The target was the putative nuclease HARBI1 from Acalyptratae, possibly a single domain of it.

Target sequence: MNEFQVRQYINGFESLGFPQVLGAIDGCHIEVRPAEEDAVDYYNYKGWYSTVLLALVDARCRFIYINVGSPGRCNDSSIFESSYLKSQLAQSSLFKDMSRQIWSINVPVVLLGDSAFKLDEHLMKPYPFCVNQPSDKKKFNFLFSRNVEEWWRMLSVI

Starting minibinder sequence: SSEAESILARLAIKITFGETPLNELSPEDLTPAVLKFFERFFKMAESEISKYRKQFKNDKKAQKQLKEAKDQLNKIKKQYNEKKAKR

Co-folded model of the target and the binder:
């Protein structure tokens, strides 16, 4: 992922009013049949055997990043905290140089994540949201009354 | 502090997001559902600013930043009230 791609992802969310958002992150449990010696690790809190797909999607619901293979016993927050994605957001010069001042407040590049994720400087409370909002202002205004509940959900996940 | 910086960054994003629909709406777009959204938004943002002013009362930088957030919120509220009056 390069600077141009990151700017395009951020611009996508900014057109919806969210400055500095790279993407929305969520974990999805995928059913598996583990080997008997590994089964305990794959038994998730929902009562079945899984591996976790950790996905980051852009404002148009396209995948930016995928991490697959974590045992289903792991919670989404711990998978994110140990992930390459977290380490890059915290330490990469690419993201460090993309902080922005909003008034006098320094705002780093952040993600939207669900309630299973810990709050930190690069992860905000979740919104399970796919945005098919085009740049067309007429279509945006047409969808606004339908989107009031979605806008409320967006605020509640920040 | 690092905690204050993270909280204020989130607050700045929330306020900026709440401003966006107001800038795109005409007075005829202010349906009861839209009015309810803005009322809840202002209450939420004012409550958070008040909470953080207390929580970080000894952090001079955070207090300055919270004053800026409040000033911006009041600007948005003024614009909202003007647009509502034209409805």
């Amino acid at each position: 992922m390069n600077e141009f791609q990151v700017r395009q992802y951020i611009n996508g969310f900014e057109s919806l009013g969210f400055p500095q958002v790279l993407g929305a992150i969520d974990g999805c449990h995928i059913e598996v049949r583990p080997a008997e010696e590994d089964a305990v690790d794959y038994y998730n809190y929902k009562g079945w055997y899984s591996t976790v797909l950790l996905a980051l999607v852009d404002a148009r619901c396209r995948f930016i990043y995928i991490n697959v293979g974590s045992p289903g016993r792991c919670n989404d927050s711990s998978i994110f905290e140990s992930s390459y994605l977290k380490s890059q957001l915290a330490q990469s010069s690419l993201f460090k140089d993309m902080s922005r001042q909003i008034w006098s407040i320094n705002v780093p590049v952040v993600l939207l994540g669900d309630s299973a994720f810990k709050l930190d400087e690069h992860l905000m409370k979740p919104y399970p949201f796919c945005v098919n909002q085009p740049s067309d202002k007429k279509k945006f205004n047409f969808l606004f009354s339908r989107n009031v509940e979605e806008w409320w959900r967006m605020l509640s996940v920040i | 502090s690092s905690e204050a910086e993270s909280i204020l960054a989130r607050l700045a994003i929330k306020i900026t997001f709440g401003e966006t629909p107001l800038n795109e709406l005409s007075p005829e777009d202010l349906t009861p559902a839209v009015l309810k959204f803005f009322e809840r938004f202002f209450k939420m943002a004012e409550s958070e600013i008040s909470k953080y002013r207390k929580q970080f009362k000894n952090d001079k930088k955070a207090q300055k930043q919270l004053k800026e957030a409040k000033d911006q919120l009041n600007k948005i509220k003024k614009q909202y009230n003007e647009k509502k009056a034209k409805r």

All structures and binding outcomes here were predicted by a computer model, and none was measured.

## Mutant 1: Ala12 and Gln65

The starting binder served as the template, the best design so far, and took two substitutions: Ala12 to Gln and Gln65 to Val. Ala12, on helix 1, nestled against the target's Ile102, Trp103 and Ile105. Gln65, on helix 3, touched the same isoleucine and hydrogen-bonded to the target backbone at Ser104.

Predicted affinity decreased sharply, and the model could no longer place the binder reliably. Glutamine may have been too large and polar for that hydrophobic niche, while valine's side chain cannot hydrogen-bond; either could have been responsible.

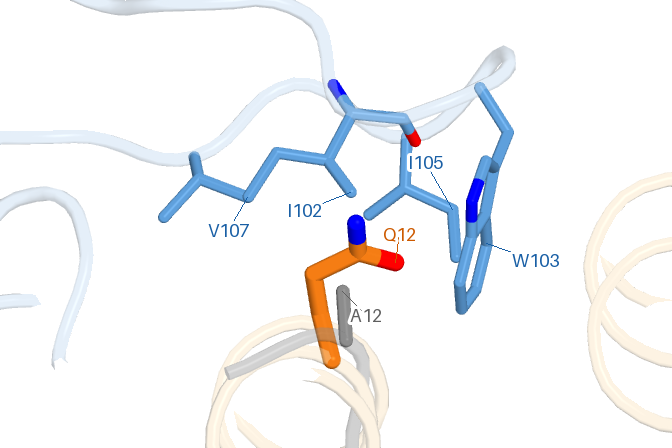
Ala12 to Gln, laid onto the template's pose, with the old side chain gray, the new one orange, and target Ile102, Trp103, Ile105 and Val107 blue. Only one of the repeated predictions is pictured each time, with dashes for its possible hydrogen bonds; the text counts only contacts that most of the models share.

## Mutant 2: Glu24 and Ala69

Next came Glu24 to Arg and Ala69 to Tyr. Glu24, at the end of helix 1, had no steady partner, whereas Ala69 on helix 3 lay against the target's Trp103.

This mutant was far less likely to bind, by the model, and had no dependable docking. An alanine touching a tryptophan ring often leaves little spare room, so the tyrosine was the more obvious suspect, though the charge reversal could have contributed.

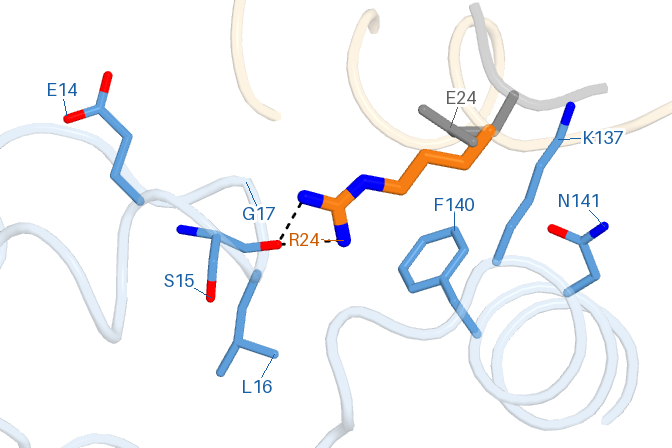
Glu24 to Arg, with target residues including Gly17, Lys137, Phe140 and Asn141.

## Mutant 3: Leu8 and Ile15

Leu8 to Val and Ile15 to Trp both fell on helix 1, where the leucine met the target's Ile105 and the isoleucine its Trp103.

The result was a large predicted loss, with no convincing complex. Keeping both positions hydrophobic was apparently insufficient: valine has less reach and suits helices less well than leucine, and tryptophan may have crowded the target's own indole ring.

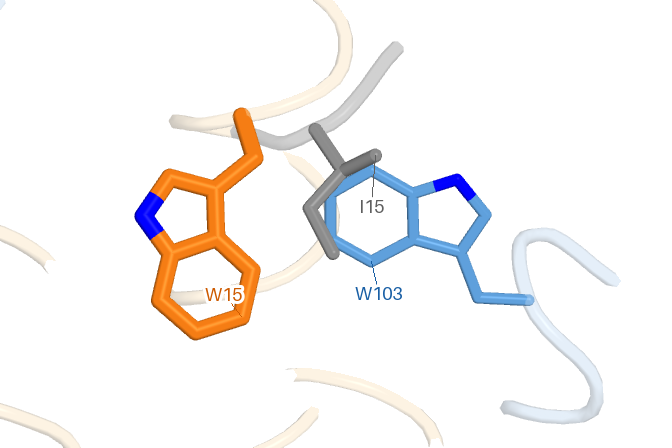
Ile15 to Trp, with the target's Trp103.

## Mutant 4: Ala12 and Glu24

Ala12 to Pro altered the residue facing the target's Ile102, Trp103 and Ile105, and Glu24 to Asn replaced the unpartnered glutamate.

The pair was predicted to diminish binding greatly, leaving the binder's position uncertain. Proline lacks the amide hydrogen needed in mid-helix and plausibly distorted helix 1 at the interface. The asparagine's effect could not be separated out.

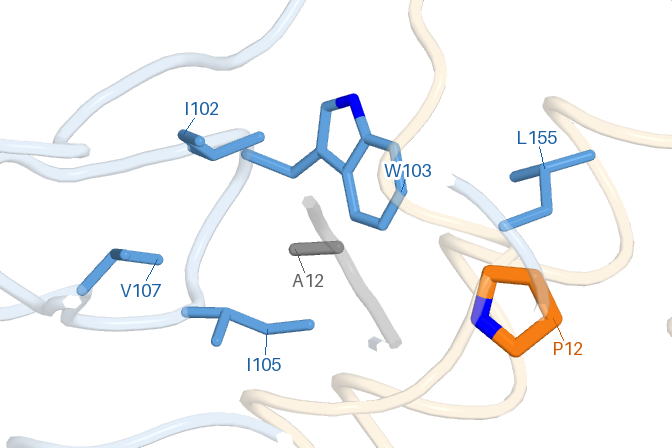
Ala12 to Pro, laid onto the template's pose, with target Ile102, Trp103, Ile105, Val107 and Leu155.

## Mutant 5: Leu8 and Ala69

The substitutions were Leu8 to Glu and Ala69 to Asp, at positions resting on the target's Ile105 and Trp103, respectively.

Predicted affinity fell steeply, and no trustworthy pose emerged. Both put a carboxylate against a largely nonpolar surface, where it would probably have to shed water without gaining a countercharge.

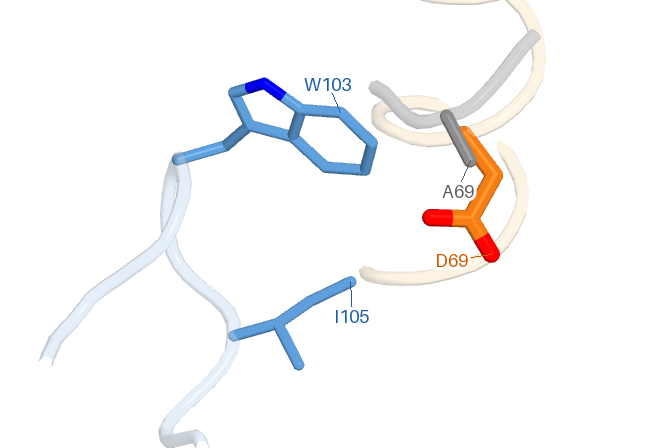
Ala69 to Asp, laid onto the template's pose, with target Trp103 and Ile105.

## Mutant 6: Lys14 and Thr16

Helix 1 received Lys14 to Ala and Thr16 to Asn. The lysine had lain along the target's Ile158, and the threonine against its Pro19.

By the model, the mutant was less likely to bind, and its placement was unresolved. Lysine's methylene chain and threonine's methyl group both offer nonpolar packing despite belonging to polar residues, and losing either may have mattered.

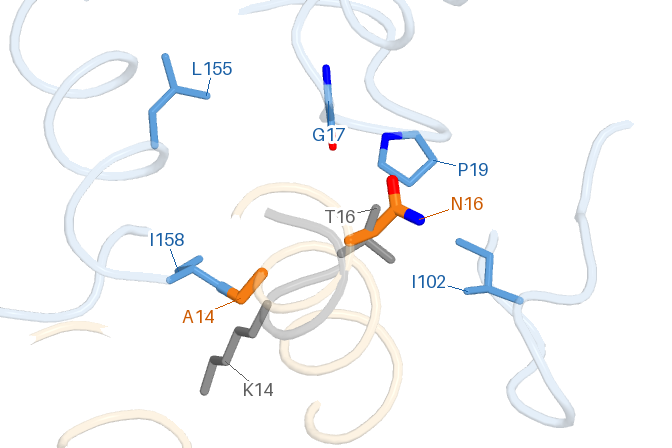
Thr16 to Asn and Lys14 to Ala, with target residues including Pro19, Leu155 and Ile158.

## Mutant 7: Ser6 and Glu24

Ser6 to Arg and Glu24 to Ser lay at opposite ends of helix 1. Ser6 touched the target's Glu121, while Glu24 had no lasting contact.

This gave a predicted gain, and the mutant became the template. Arg6 reached the target's Asp120 as well as Glu121, and Ser24 met its Lys137. Elsewhere, binder Thr20 picked up target Phe140, while binder Pro21 lost target Trp151. A positive charge beside two acids could have helped, as could a smaller residue letting the helix end settle closer.

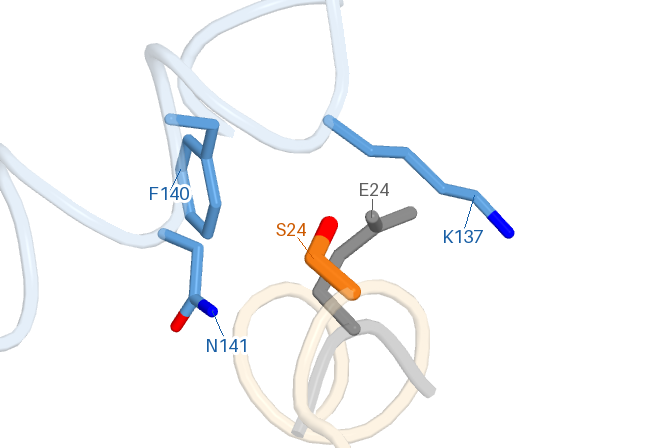
Glu24 to Ser, with target Lys137, Phe140 and Asn141.

## Mutant 8: Glu68

Glu68 to Trp was made alone. This helix 3 glutamate leaned on the target's Trp103 and hydrogen-bonded to both the backbone and the side chain of its Ser104.

The substitution was predicted to diminish binding severely, and the model found no reliable arrangement. A carboxylate can accept hydrogen bonds from an amide and a hydroxyl together. Tryptophan cannot, which probably explained the loss, perhaps along with its bulk.

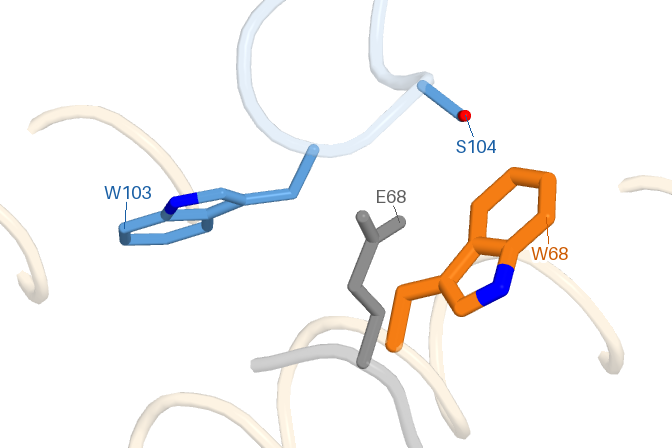
Glu68 to Trp, with target Trp103 and Ser104.

## Mutant 9: Val34 and Gln72

Val34 to Pro changed a helix 2 residue touching the target's Phe144, and Gln72 to Leu a helix 3 residue touching its Trp103.

Predicted affinity decreased. Both new side chains kept those partners, but the binder shifted, taking its Arg6 away from target Asp120 and Glu121 and its Arg10 away from target Ile158. Proline may have altered how helix 2 was seated, although the leucine could not be cleared.

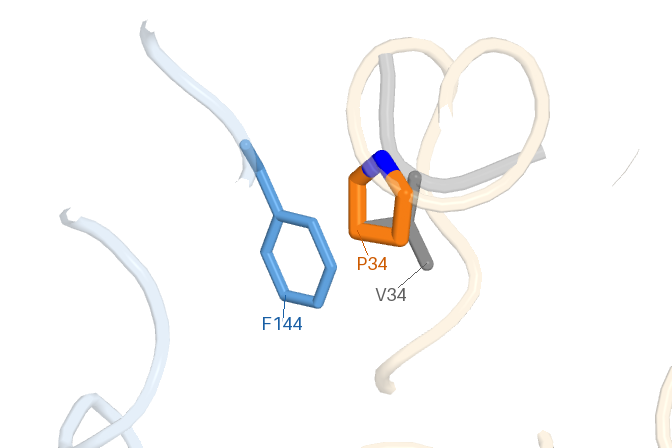
Val34 to Pro, with the template laid onto the new pose, beside target Phe144.

## Mutant 10: Phe37 and Met44

Helix 2 took Phe37 to Met and Met44 to Leu. Phe37 sat among the target's Phe144, Val148, Trp151, Trp152 and Leu155, and Met44 shared the last two.

Predicted affinity was essentially unchanged, and the template was kept. The pose had moved, however: Met37 now met target Phe129 and Phe140, and Leu44 met target Tyr127 and Pro128. The tie therefore did not show that these residues were interchangeable in the original site.

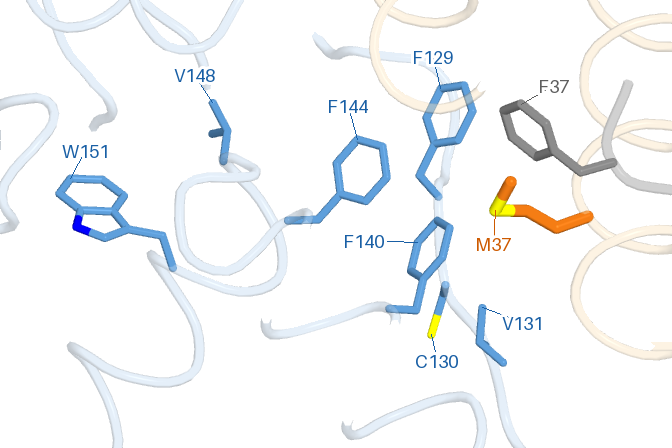
Phe37 to Met, with target residues including Phe129, Phe140, Phe144 and Trp151.

## Mutant 11: Ala9 and Gln72

Ala9 to Ile was combined with Gln72 to Leu. Ala9, on helix 1, faced the target's Val107, and Gln72 flanked its Trp103.

A large predicted loss followed, with no well-defined complex. Leu72 had been compatible with a docked pose in mutant 9, so suspicion fell more on the branched isoleucine, which may have wedged helix 1 off the target.

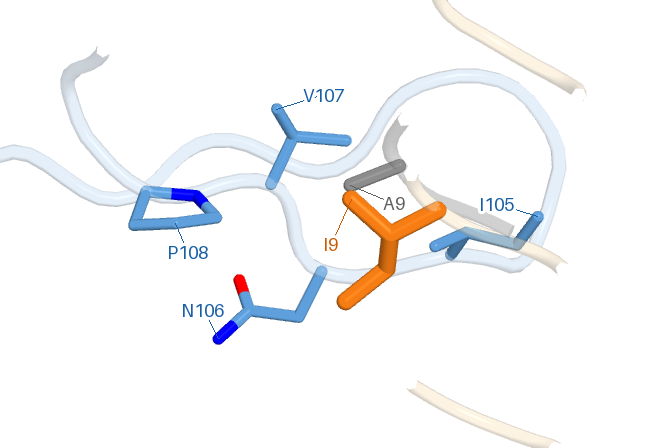
Ala9 to Ile, with target Ile105, Asn106, Val107 and Pro108.

## Mutant 12: Arg6 and Phe17

This mutant carried Arg6 to His and Phe17 to Val, both on helix 1. Arg6 touched the target's Asp120 and Glu121. Phe17 contacted target Leu16, Gly17, Phe18, Trp151, Met154, Leu155 and Ile158, with a main-chain hydrogen bond to the glycine.

Together they were predicted to boost binding, and both entered the template. Yet His6 had no steady partner, and Val17 retained only target Phe18, Leu155 and Ile158, so the contacts did not explain the gain. Possibly the phenyl ring had hindered the seating of the helix end, where binder Ser24 now hydrogen-bonded to target Asn141.

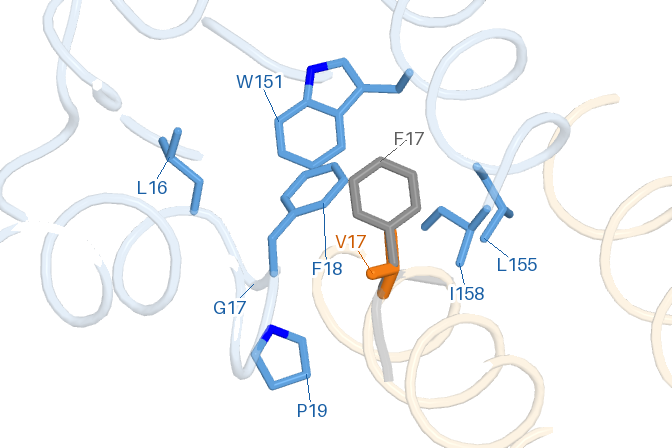
Phe17 to Val, with target residues including Phe18, Trp151, Leu155 and Ile158.

## Mutant 13: Val17 and Ser24

Val17 to Phe and Ser24 to Glu restored two starting residues. Val17 lay against the target's Phe18, Leu155 and Ile158, while Ser24 touched its Lys137 and hydrogen-bonded to its Asn141 through both backbone and hydroxyl.

The model made this mutant much less likely to bind. Phe17 regained target Trp151 and Met154, but Glu24 only grazed target Arg146, and nearby binder residues lost contacts with target Phe140, Asn141 and Phe144. Smaller residues at one or both positions seemed to let helix 1 engage that patch.

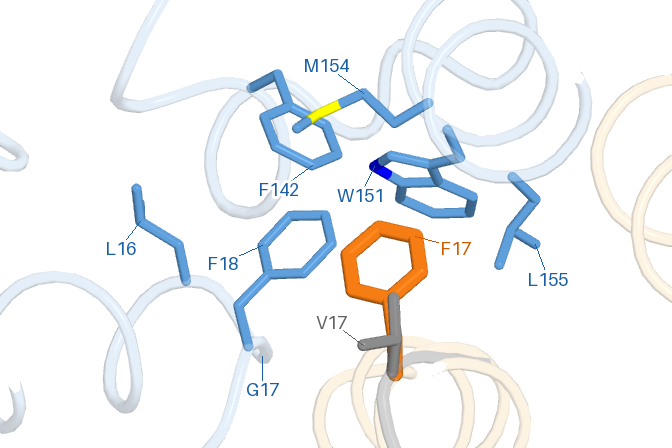
Val17 to Phe, with target residues including Phe18, Phe142, Trp151 and Met154.

## Mutant 14: Pro21

The only substitution was Pro21 to Val, late in helix 1, where the proline touched the target's Phe140 and Phe144.

Predicted affinity increased, and Val21 was carried forward. It kept both phenylalanines, while binder Arg10 gained a salt bridge to target Asp114 and binder Ser24 reached target Phe140. Some contacts lapsed, including binder Phe41 with target Leu155. Valine may have fitted the rings better, or its backbone amide may have regularized the helix.

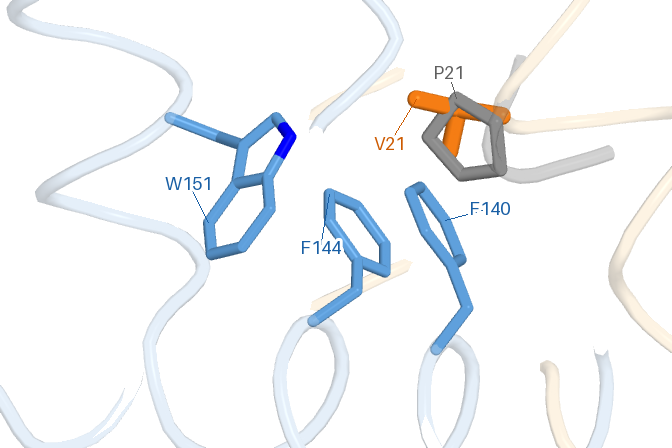
Pro21 to Val, with target Phe140, Phe144 and Trp151.

## Mutant 15: Val21

Val21 to Ile added one carbon to the side chain resting on the target's Phe140 and Phe144.

The predicted loss was large. Ile21 contacted target Trp151 instead, and binder Ser24 traded its backbone hydrogen bond to target Asn141 for one to target Arg146. The binder's Arg10 salt bridge also disappeared. The site appeared closely sized, with even this small addition enough to displace the helix.

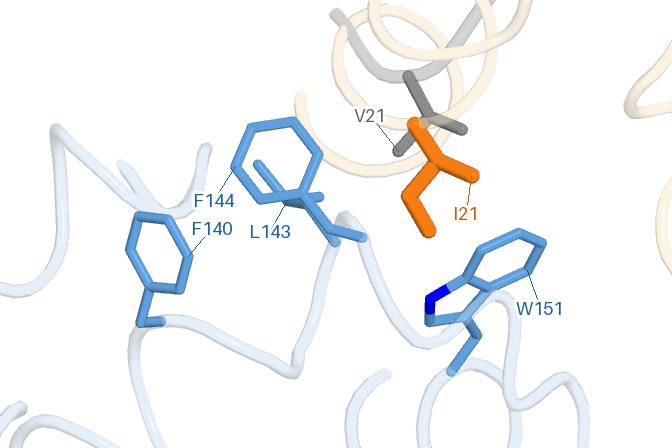
Val21 to Ile, with target Phe140, Leu143, Phe144 and Trp151.

## Mutant 16: Asn23 and Asp29

Asn23 to Leu changed a helix 1 residue that merely brushed the target's Lys137. Asp29 to Glu, in the following loop, changed a hydrogen-bond partner of target Asn141.

The mutant was about as likely to bind, by the model, and was not adopted. Leu23 stayed peripheral, and Glu29 kept the hydrogen bond while adding some packing against the same asparagine. The loop presumably accommodated the longer acid.

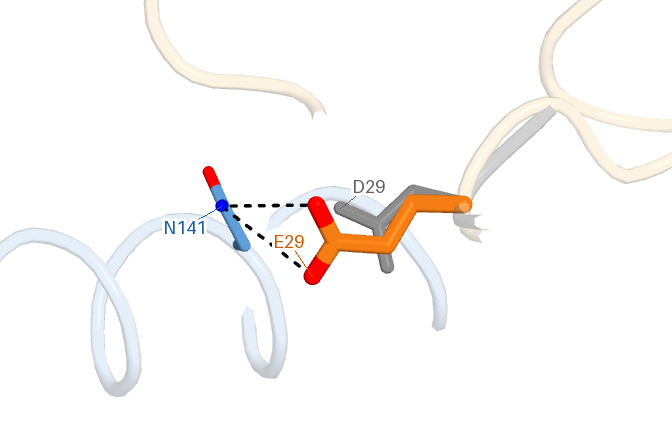
Asp29 to Glu, with the target's Asn141.

## Mutant 17: Ile13 and Ser24

Ile13 to Arg was paired with Ser24 to Met. Ile13, midway along helix 1, sat among the target's Pro19, Val107, Val110 and Ile158. Ser24 touched target Phe140 and hydrogen-bonded to target Asn141.

The substitutions were predicted to diminish binding. Arg13 kept those neighbours and hydrogen-bonded to the target backbone at Pro108, but binder Arg10 lost its salt bridge. Met24 touched target Lys137 and Phe140 and retained only the backbone hydrogen bond to Asn141. The cost may have come from placing a charge in hydrophobic surroundings, from losing the serine hydroxyl, or from both.

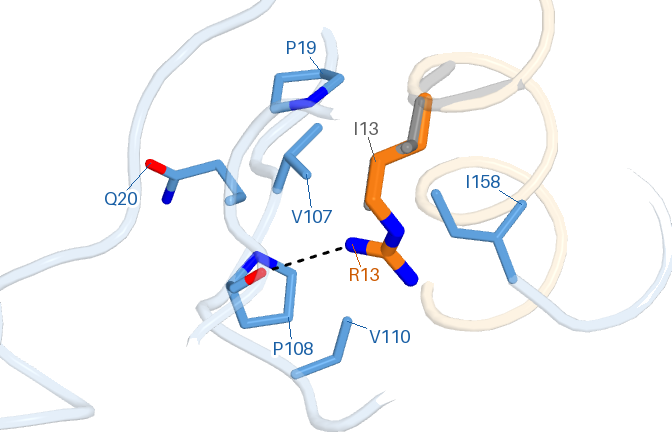
Ile13 to Arg, with target residues including Pro19, Val107, Pro108, Val110 and Ile158.

## The final design and the target's preferences

The best design was mutant 14, a large predicted gain over the start. Its net substitutions were Ser6 to His, Phe17 to Val, Pro21 to Val and Glu24 to Ser.

Final sequence: SSEAEHILARLAIKITVGETVLNSLSPEDLTPAVLKFFERFFKMAESEISKYRKQFKNDKKAQKQLKEAKDQLNKIKKQYNEKKAKR

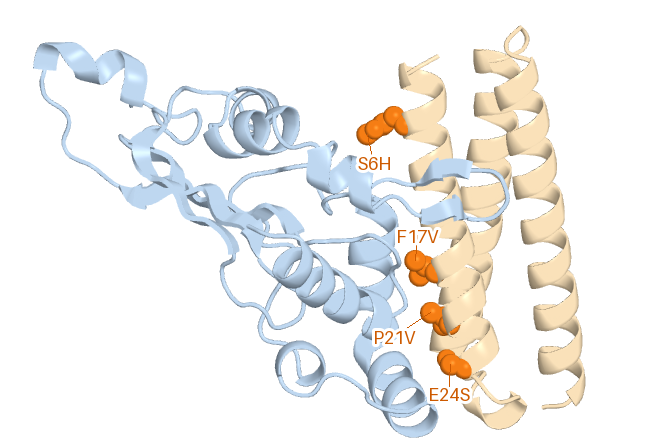
The whole final complex, with the target pale blue, the binder pale orange, and side chains that differ from the start as orange spheres.

Against the target's stretch from Ile102 to Val107, the predictions favored close nonpolar packing: alanines at binder positions 9, 12 and 69, flanked by Leu8 and Ile15. Binder Gln65 and Glu68 supplied hydrogen bonds to target Ser104. Bulky or acidic replacements for the alanines, and proline in mid-helix, accompanied large predicted losses, although only Glu68 was tested alone in this region.

Along the middle of helix 1, the favored binder kept hydrophobic Ile13, the packing of Lys14 and Thr16, and Arg10 opposite target Asp114. Toward the helix end, the predictions favored compact side chains: valine at 17, valine at 21 against target Phe140 and Phe144, and serine at 24, which joined an acid at 29 in hydrogen-bonding to target Asn141. Position 21 gave the cleanest evidence, with valine preferred to both proline and isoleucine.

On helix 2, Phe37 and Met44 covered the hydrophobic surface around target Trp152 and Leu155, and Arg40 paired with target Glu149, though none was shown to be indispensable. Overall, the predictions argued against putting charge into the hydrophobic patches, giving up the hydrogen bonds to target Ser104 and Asn141, or enlarging side chains that already fitted closely.